The starting design was a nanobody directed at a YwbE family protein from Fluviicola, and it had no reliable placement on that target. Every structure and binding effect described here was computed rather than measured.

The target: MKPERKDIKPGMIVLFIQKKHQSSGELTEGIVKSLLTSAPSHPHGIKIMTVDKLVGRVVEIVDSEVD

The starting nanobody, numbered sequentially along its chain: QVQLVESGGGLVQPGGSLRLSCAASGSTFSSSSMGWYRQAPGKQRELVAHIFSKTLTIYADSVKGRFTISRDNAKNTVYLQMNSLKPEDTAVYYCNERPRTKGSTVSPNGEGDGSWGQGTQVTVSS

A model of the two together, with the target as the first chain:
Amino acid sequence: MKPERKDIKPGMIVLFIQKKHQSSGELTEGIVKSLLTSAPSHPHGIKIMTVDKLVGRVVEIVDSEVD
Amino acid sequence: QVQLVESGGGLVQPGGSLRLSCAASGSTFSSSSMGWYRQAPGKQRELVAHIFSKTLTIYADSVKGRFTISRDNAKNTVYLQMNSLKPEDTAVYYCNERPRTKGSTVSPNGEGDGSWGQGTQVTVSS
Repeated sequence: MKPERKDIKPGMIVLFIQKKHQSSGELTEGIVKSLLTSAPSHPHGIKIMTVDKLVGRVVEIVDSEVD
Repeated sequence: QVQLVESGGGLVQPGGSLRLSCAASGSTFSSSSMGWYRQAPGKQRELVAHIFSKTLTIYADSVKGRFTISRDNAKNTVYLQMNSLKPEDTAVYYCNERPRTKGSTVSPNGEGDGSWGQGTQVTVSS
């Protein structure tokens, strides 16, 4: 299950899929700047913009604890 | 500037195991996600494994169940444990670092921004 809108906040590191990567499934990692959709959930993930101005749909919130 | 040094490669028989290490220096290790790619002679570089977090890793289909990627932030090191090695695993293995803060895409051939080590040779032969 993909993260819901209420779970995503600016400043979080997320994995997302850009439109150009939808068929390949390639994952991009970035920092959320803003949420671009208002629905509380979406089957393909919540649409966000990163601080680097990339746009895509969130598939996972990255756990910053790395051993 | 990040510098990456791979080690742990060598010659091993089919069915054997190797553990690759990649020591990182320079920029903050915890602000980067890390991965391993490999390239056999005459083939394109391919993703082997990438670690985004302790709980979030991806693997190429050809290595799932045999290889494990891990990282140790205290040692600034990422590892690739390779078990049940096969001749088709023969390649130069490259460590790859991608900054989390710049929108870094993990692609099958390693295209995009990021830092690379010089590689370590793994040869699986009887």

The first round made the substitution F52Y in CDR2, where the phenylalanine's partners could not yet be assigned. The modelled interaction got weaker. The tyrosine version also lacked a dependable pose, so the cost of the added hydroxyl had no structural explanation, and F52 stayed.

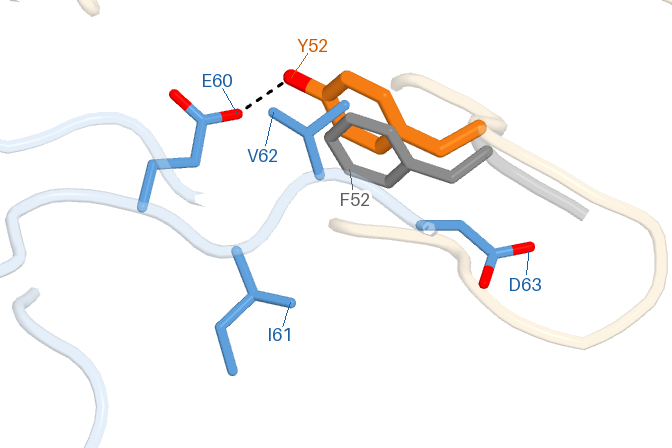
F52Y near target E60, I61, V62 and D63, with the old binder overlaid on the new pose; old side chains are gray, new ones orange and target residues blue. These views use one predicted model apiece and draw its polar contacts as dashes; some don't hold up in repeat predictions, and the text doesn't count them.

Next came S30R in CDR1, replacing a serine whose contacts were likewise unknown. This strengthened the modelled interaction, and the variant became the working design. The complex now had a credible pose, yet R30 held no steady contact with the target, leaving the gain unexplained by any direct pairing.

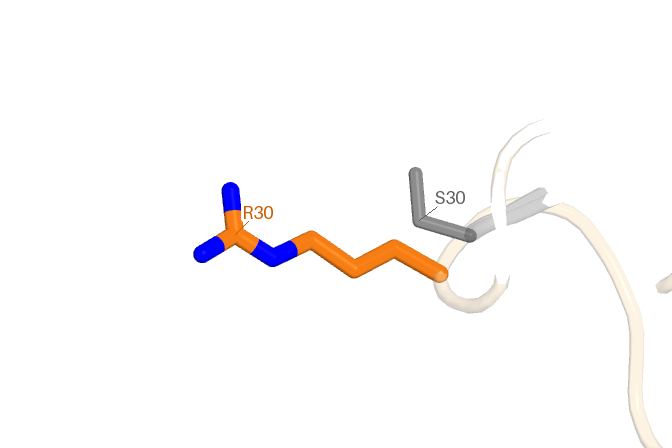
S30R, with no target residue near enough to draw.

L56V shortened a CDR2 leucine that rested against target E60 and V62. The modelled interaction was essentially unchanged. Valine kept E60 but no longer reached V62, suggesting that this contact contributed little. The working design kept its leucine.

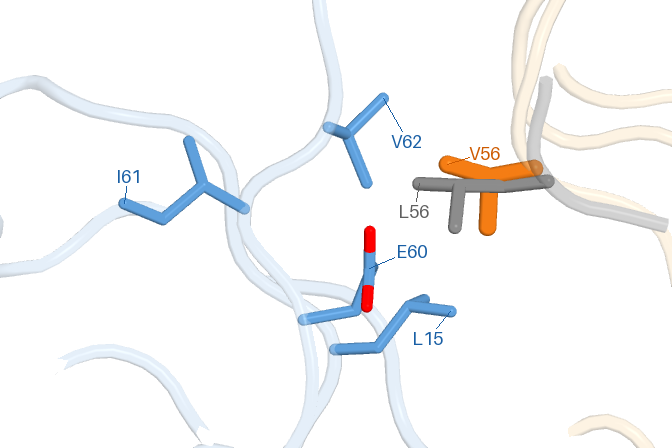
L56V with target L15, E60, I61 and V62.

In CDR3, V106I added a methylene to a residue whose backbone hydrogen-bonded to the backbone of target L27. The modelled interaction grew stronger, and I106 joined R30 in the working design. The L27 bond persisted, and binder S107 gained a hydrogen bond to target E26, while binder G103 lost its backbone bond to target E29. The larger side chain may have helped by shifting how the loop lay along the target strand.

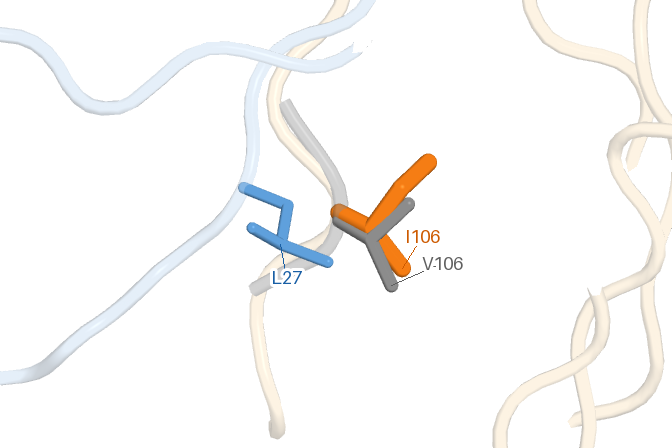
V106I with target L27.

S33Y put an aromatic ring in place of a CDR1 serine that hydrogen-bonded to target E29. The modelled interaction became far weaker, and the substitution was dropped. No reliable pose remained. Tyrosine also carries a hydroxyl, but holds it much farther out, so it probably could neither reproduce the bond nor fit the space.

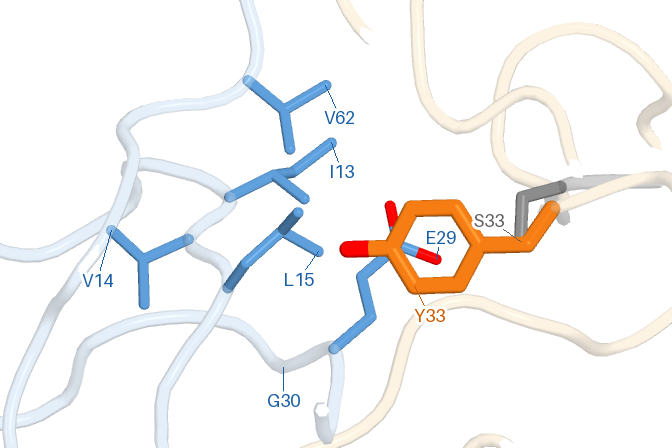
S33Y overlaid on the earlier design's pose, with target I13, V14, L15, E29, G30 and V62.

The following round tried R100N in CDR3. This arginine lay against target I13 and E29 and formed a salt bridge with the glutamate. A large weakening of the modelled interaction followed, so R100 stayed. The variant had no settled placement, plausibly because asparagine lacks both the charge to pair with E29 and the length to cover I13.

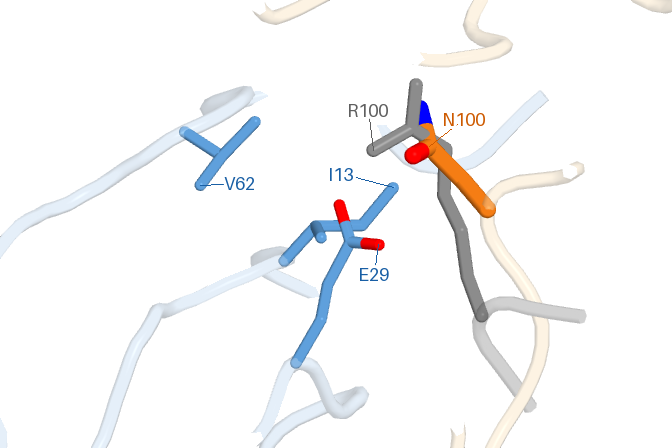
R100N with target I13, E29 and V62.

F29M exchanged a CDR1 phenylalanine, which leaned on target E65, for a flexible hydrophobic chain. The modelled interaction hardly moved, and F29 was retained. Methionine found no lasting partner, while binder G103 picked up a backbone hydrogen bond to target D52. Either the changes offset each other or the E65 contact mattered little.

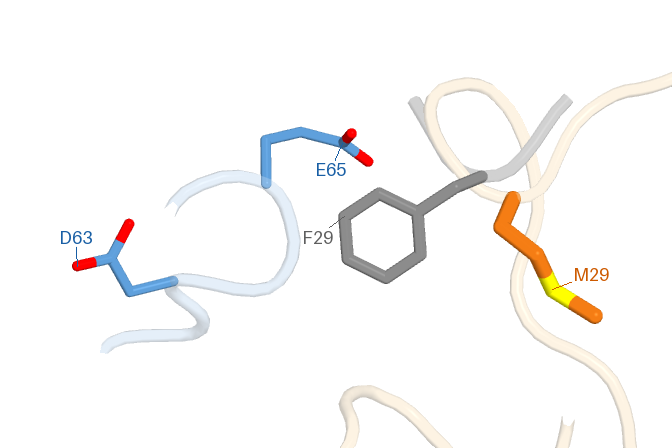
F29M with target D63 and E65.

F52V returned to the CDR2 phenylalanine, which in the working design sat against target L15, E29 and V62. The modelled interaction came out much weaker, and valine was not kept. The binder lost its defined pose. Although hydrophobic, valine was probably too small to span the surface that the ring had covered.

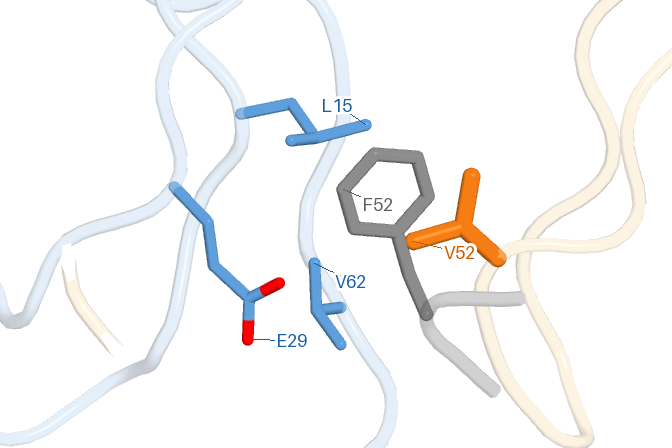
F52V with target L15, E29 and V62.

R30D reversed the charge of the CDR1 arginine, which only grazed target G11 and I13. This weakened the modelled interaction sharply, and R30 remained. Aspartate made no stable contact, and binder F29 came away from target E65. Repulsion from the target's acidic tail was a possible cause, though the contacts did not establish it.

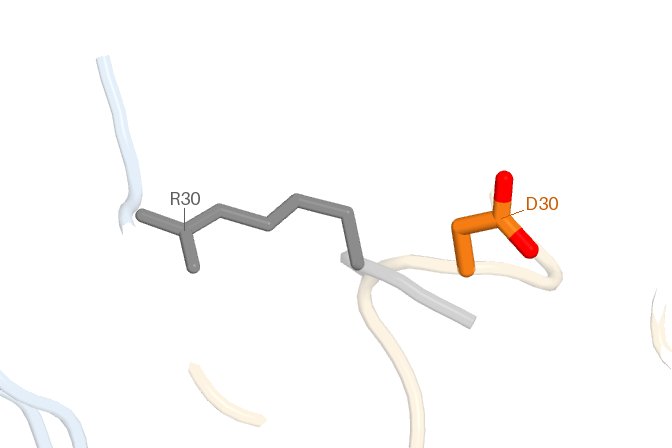
R30D, with the old binder overlaid on the new pose and no target residue near enough to draw.

G103H gave a side chain to a CDR3 glycine that brushed target T28, E29, G30, D52 and L54. The modelled interaction got weaker, so the glycine stayed. Histidine packed against T28, D52 and L54, and hydrogen-bonded to D52 through both backbone and side chain. Elsewhere, however, binder F29 left target E65 and binder T101 left target I31. Accommodating the ring may have cost more than its contacts returned.

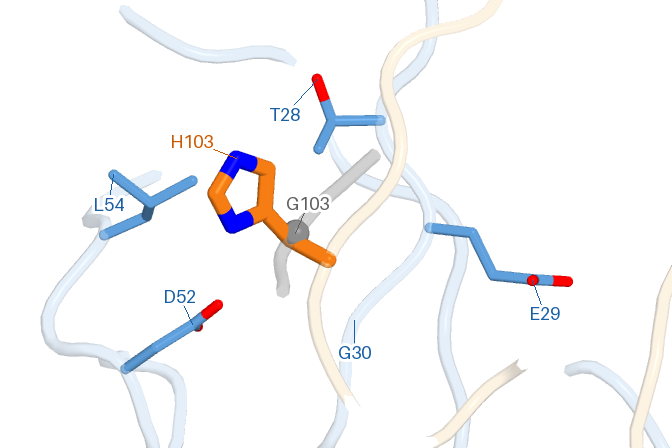
G103H with target T28, E29, G30, D52 and L54.

With R30W, the arginine skimming target G11 and I13 became a large, uncharged aromatic. The strength of the modelled interaction stayed about level. Tryptophan had no persistent partner, which suggested that the position did not require a positive charge. The working design was left as it was.

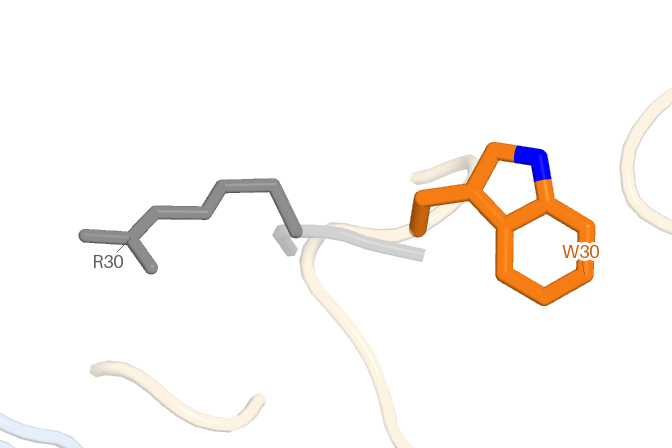
R30W, with the old binder overlaid on the new pose and no target residue near enough to draw.

G103S revisited the glycine lying loosely by target T28, E29, G30, D52 and L54. The modelled interaction got stronger, and S103 was carried forward alongside R30 and I106. Serine bonded to D52 through backbone and side chain and packed against L54. Binder F29 and T101 lost the same contacts as with histidine, so those losses could not account for the difference. More likely, serine satisfied D52 without crowding the site.

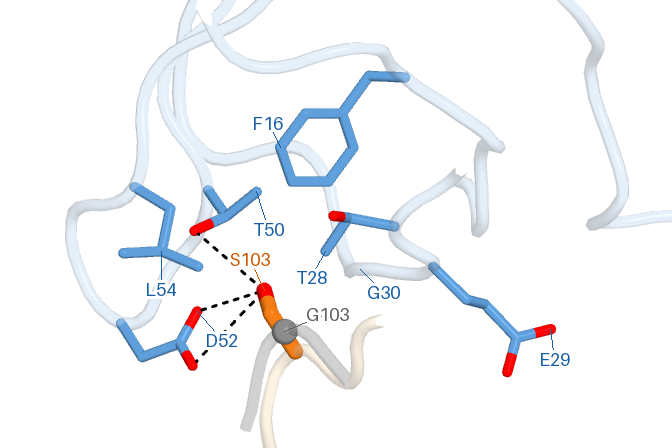
G103S with target F16, T28, E29, G30, T50, D52 and L54.

In CDR2, S53L enlarged a serine that made only glancing contact with target V62. The result was a far weaker modelled interaction, and the substitution was discarded. Leucine did pack against target V62 and S64, but binder R100 lost both its packing and its salt bridge with target E29. The added bulk apparently bought peripheral contact at the expense of a central one.

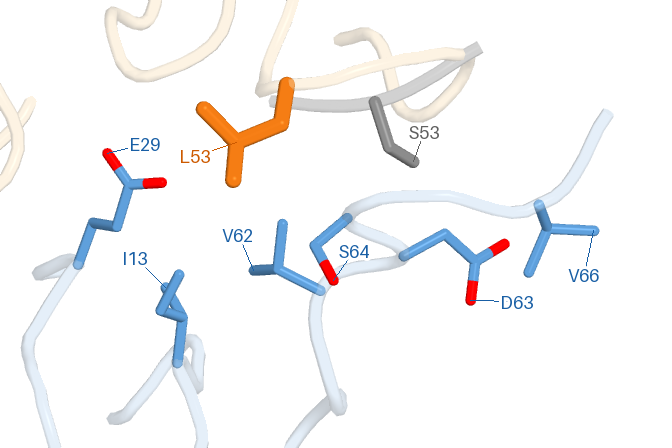
S53L with target I13, E29, V62, D63, S64 and V66.

R30L replaced the CDR1 arginine, by then without any steady target partner. It made no real difference to the modelled interaction, and arginine stayed. Leucine reached target V66, to no evident benefit. Arginine, tryptophan and leucine had thus all fared similarly, and serine and aspartate worse, perhaps reflecting a preference for larger, non-acidic side chains.

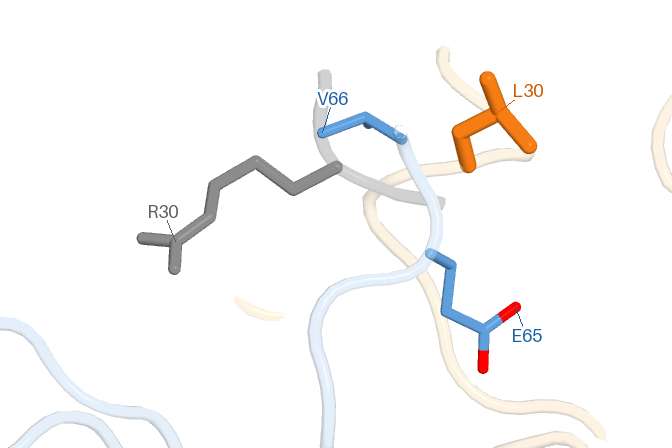
R30L near target E65 and V66, with the old binder overlaid on the new pose.

F52G removed the side chain that covered target L15, E29 and V62. The modelled interaction weakened greatly, so F52 was kept. As with valine, no dependable pose survived. Together with the tyrosine result, this pointed to a site suited to a full ring without a polar tip.

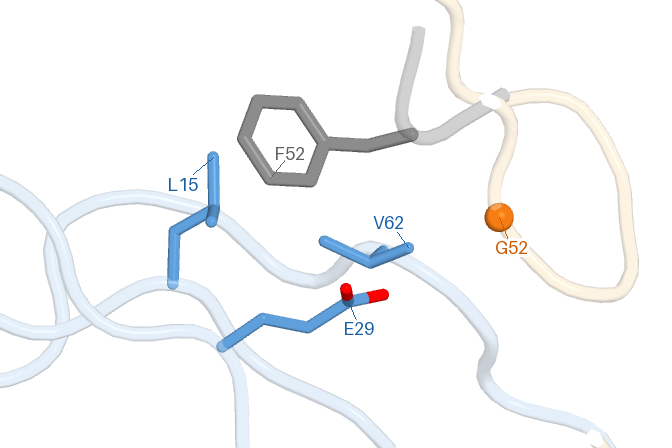
F52G with target L15, E29 and V62.

S104R placed a long, positive side chain on a CDR3 residue whose backbone paired with that of target E29. The modelled interaction became weaker, and serine was retained. The backbone bond survived, but arginine gained no salt bridge. The contacts did not explain the decline, though bulk beside the paired strand may have contributed.

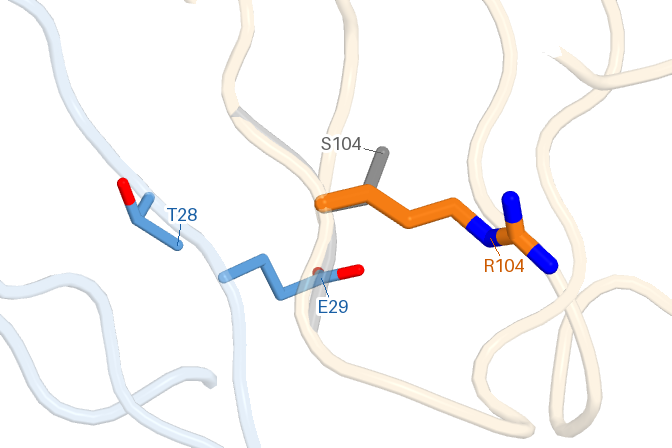
S104R with target T28 and E29.

The best design overall was S30R+G103S+V106I. Its modelled interaction was far stronger than that of the starting nanobody, and its interface was predicted with confidence.

Its sequence: QVQLVESGGGLVQPGGSLRLSCAASGSTFRSSSMGWYRQAPGKQRELVAHIFSKTLTIYADSVKGRFTISRDNAKNTVYLQMNSLKPEDTAVYYCNERPRTKSSTISPNGEGDGSWGQGTQVTVSS

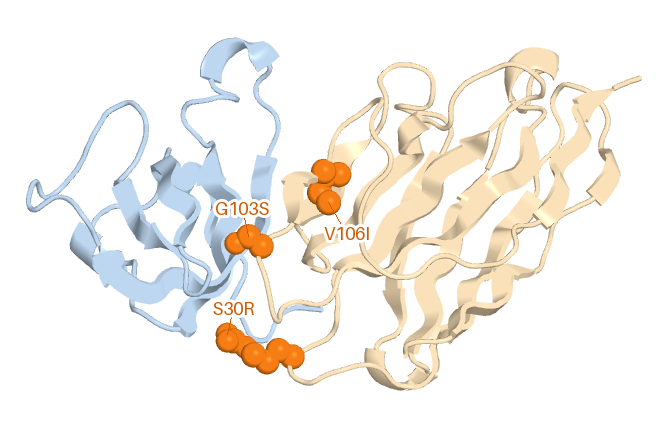
The whole final complex, with the target pale blue, the binder pale orange and the side chains that differ from the start as orange spheres.

Taken together, the predictions favored a binder built around target E29, with a small hydrogen-bonding residue at binder position 33, arginine at 100 for the salt bridge and packing on target I13, and phenylalanine at 52 across target L15, E29 and V62. Either leucine or valine served beside it at 56.

They also favored a CDR3 running along the target strand, with the backbones of binder S104 and I106 bonded to target E29 and L27. A small polar side chain at 103 suited target D52, and isoleucine was preferred to valine at 106. Binder T105 contacted target H21 and T28, binder S107 and P108 met target E26, and framework N73 rested on target D67, although none of these binder positions was varied.

The substitutions predicted to weaken binding were those that shrank or hydroxylated F52, replaced R100 with asparagine, put an acid at 30, or added bulk at 33, 53, 103 or 104. Extra contacts alone were a poor guide, especially when they came at the expense of the salt bridge to target E29.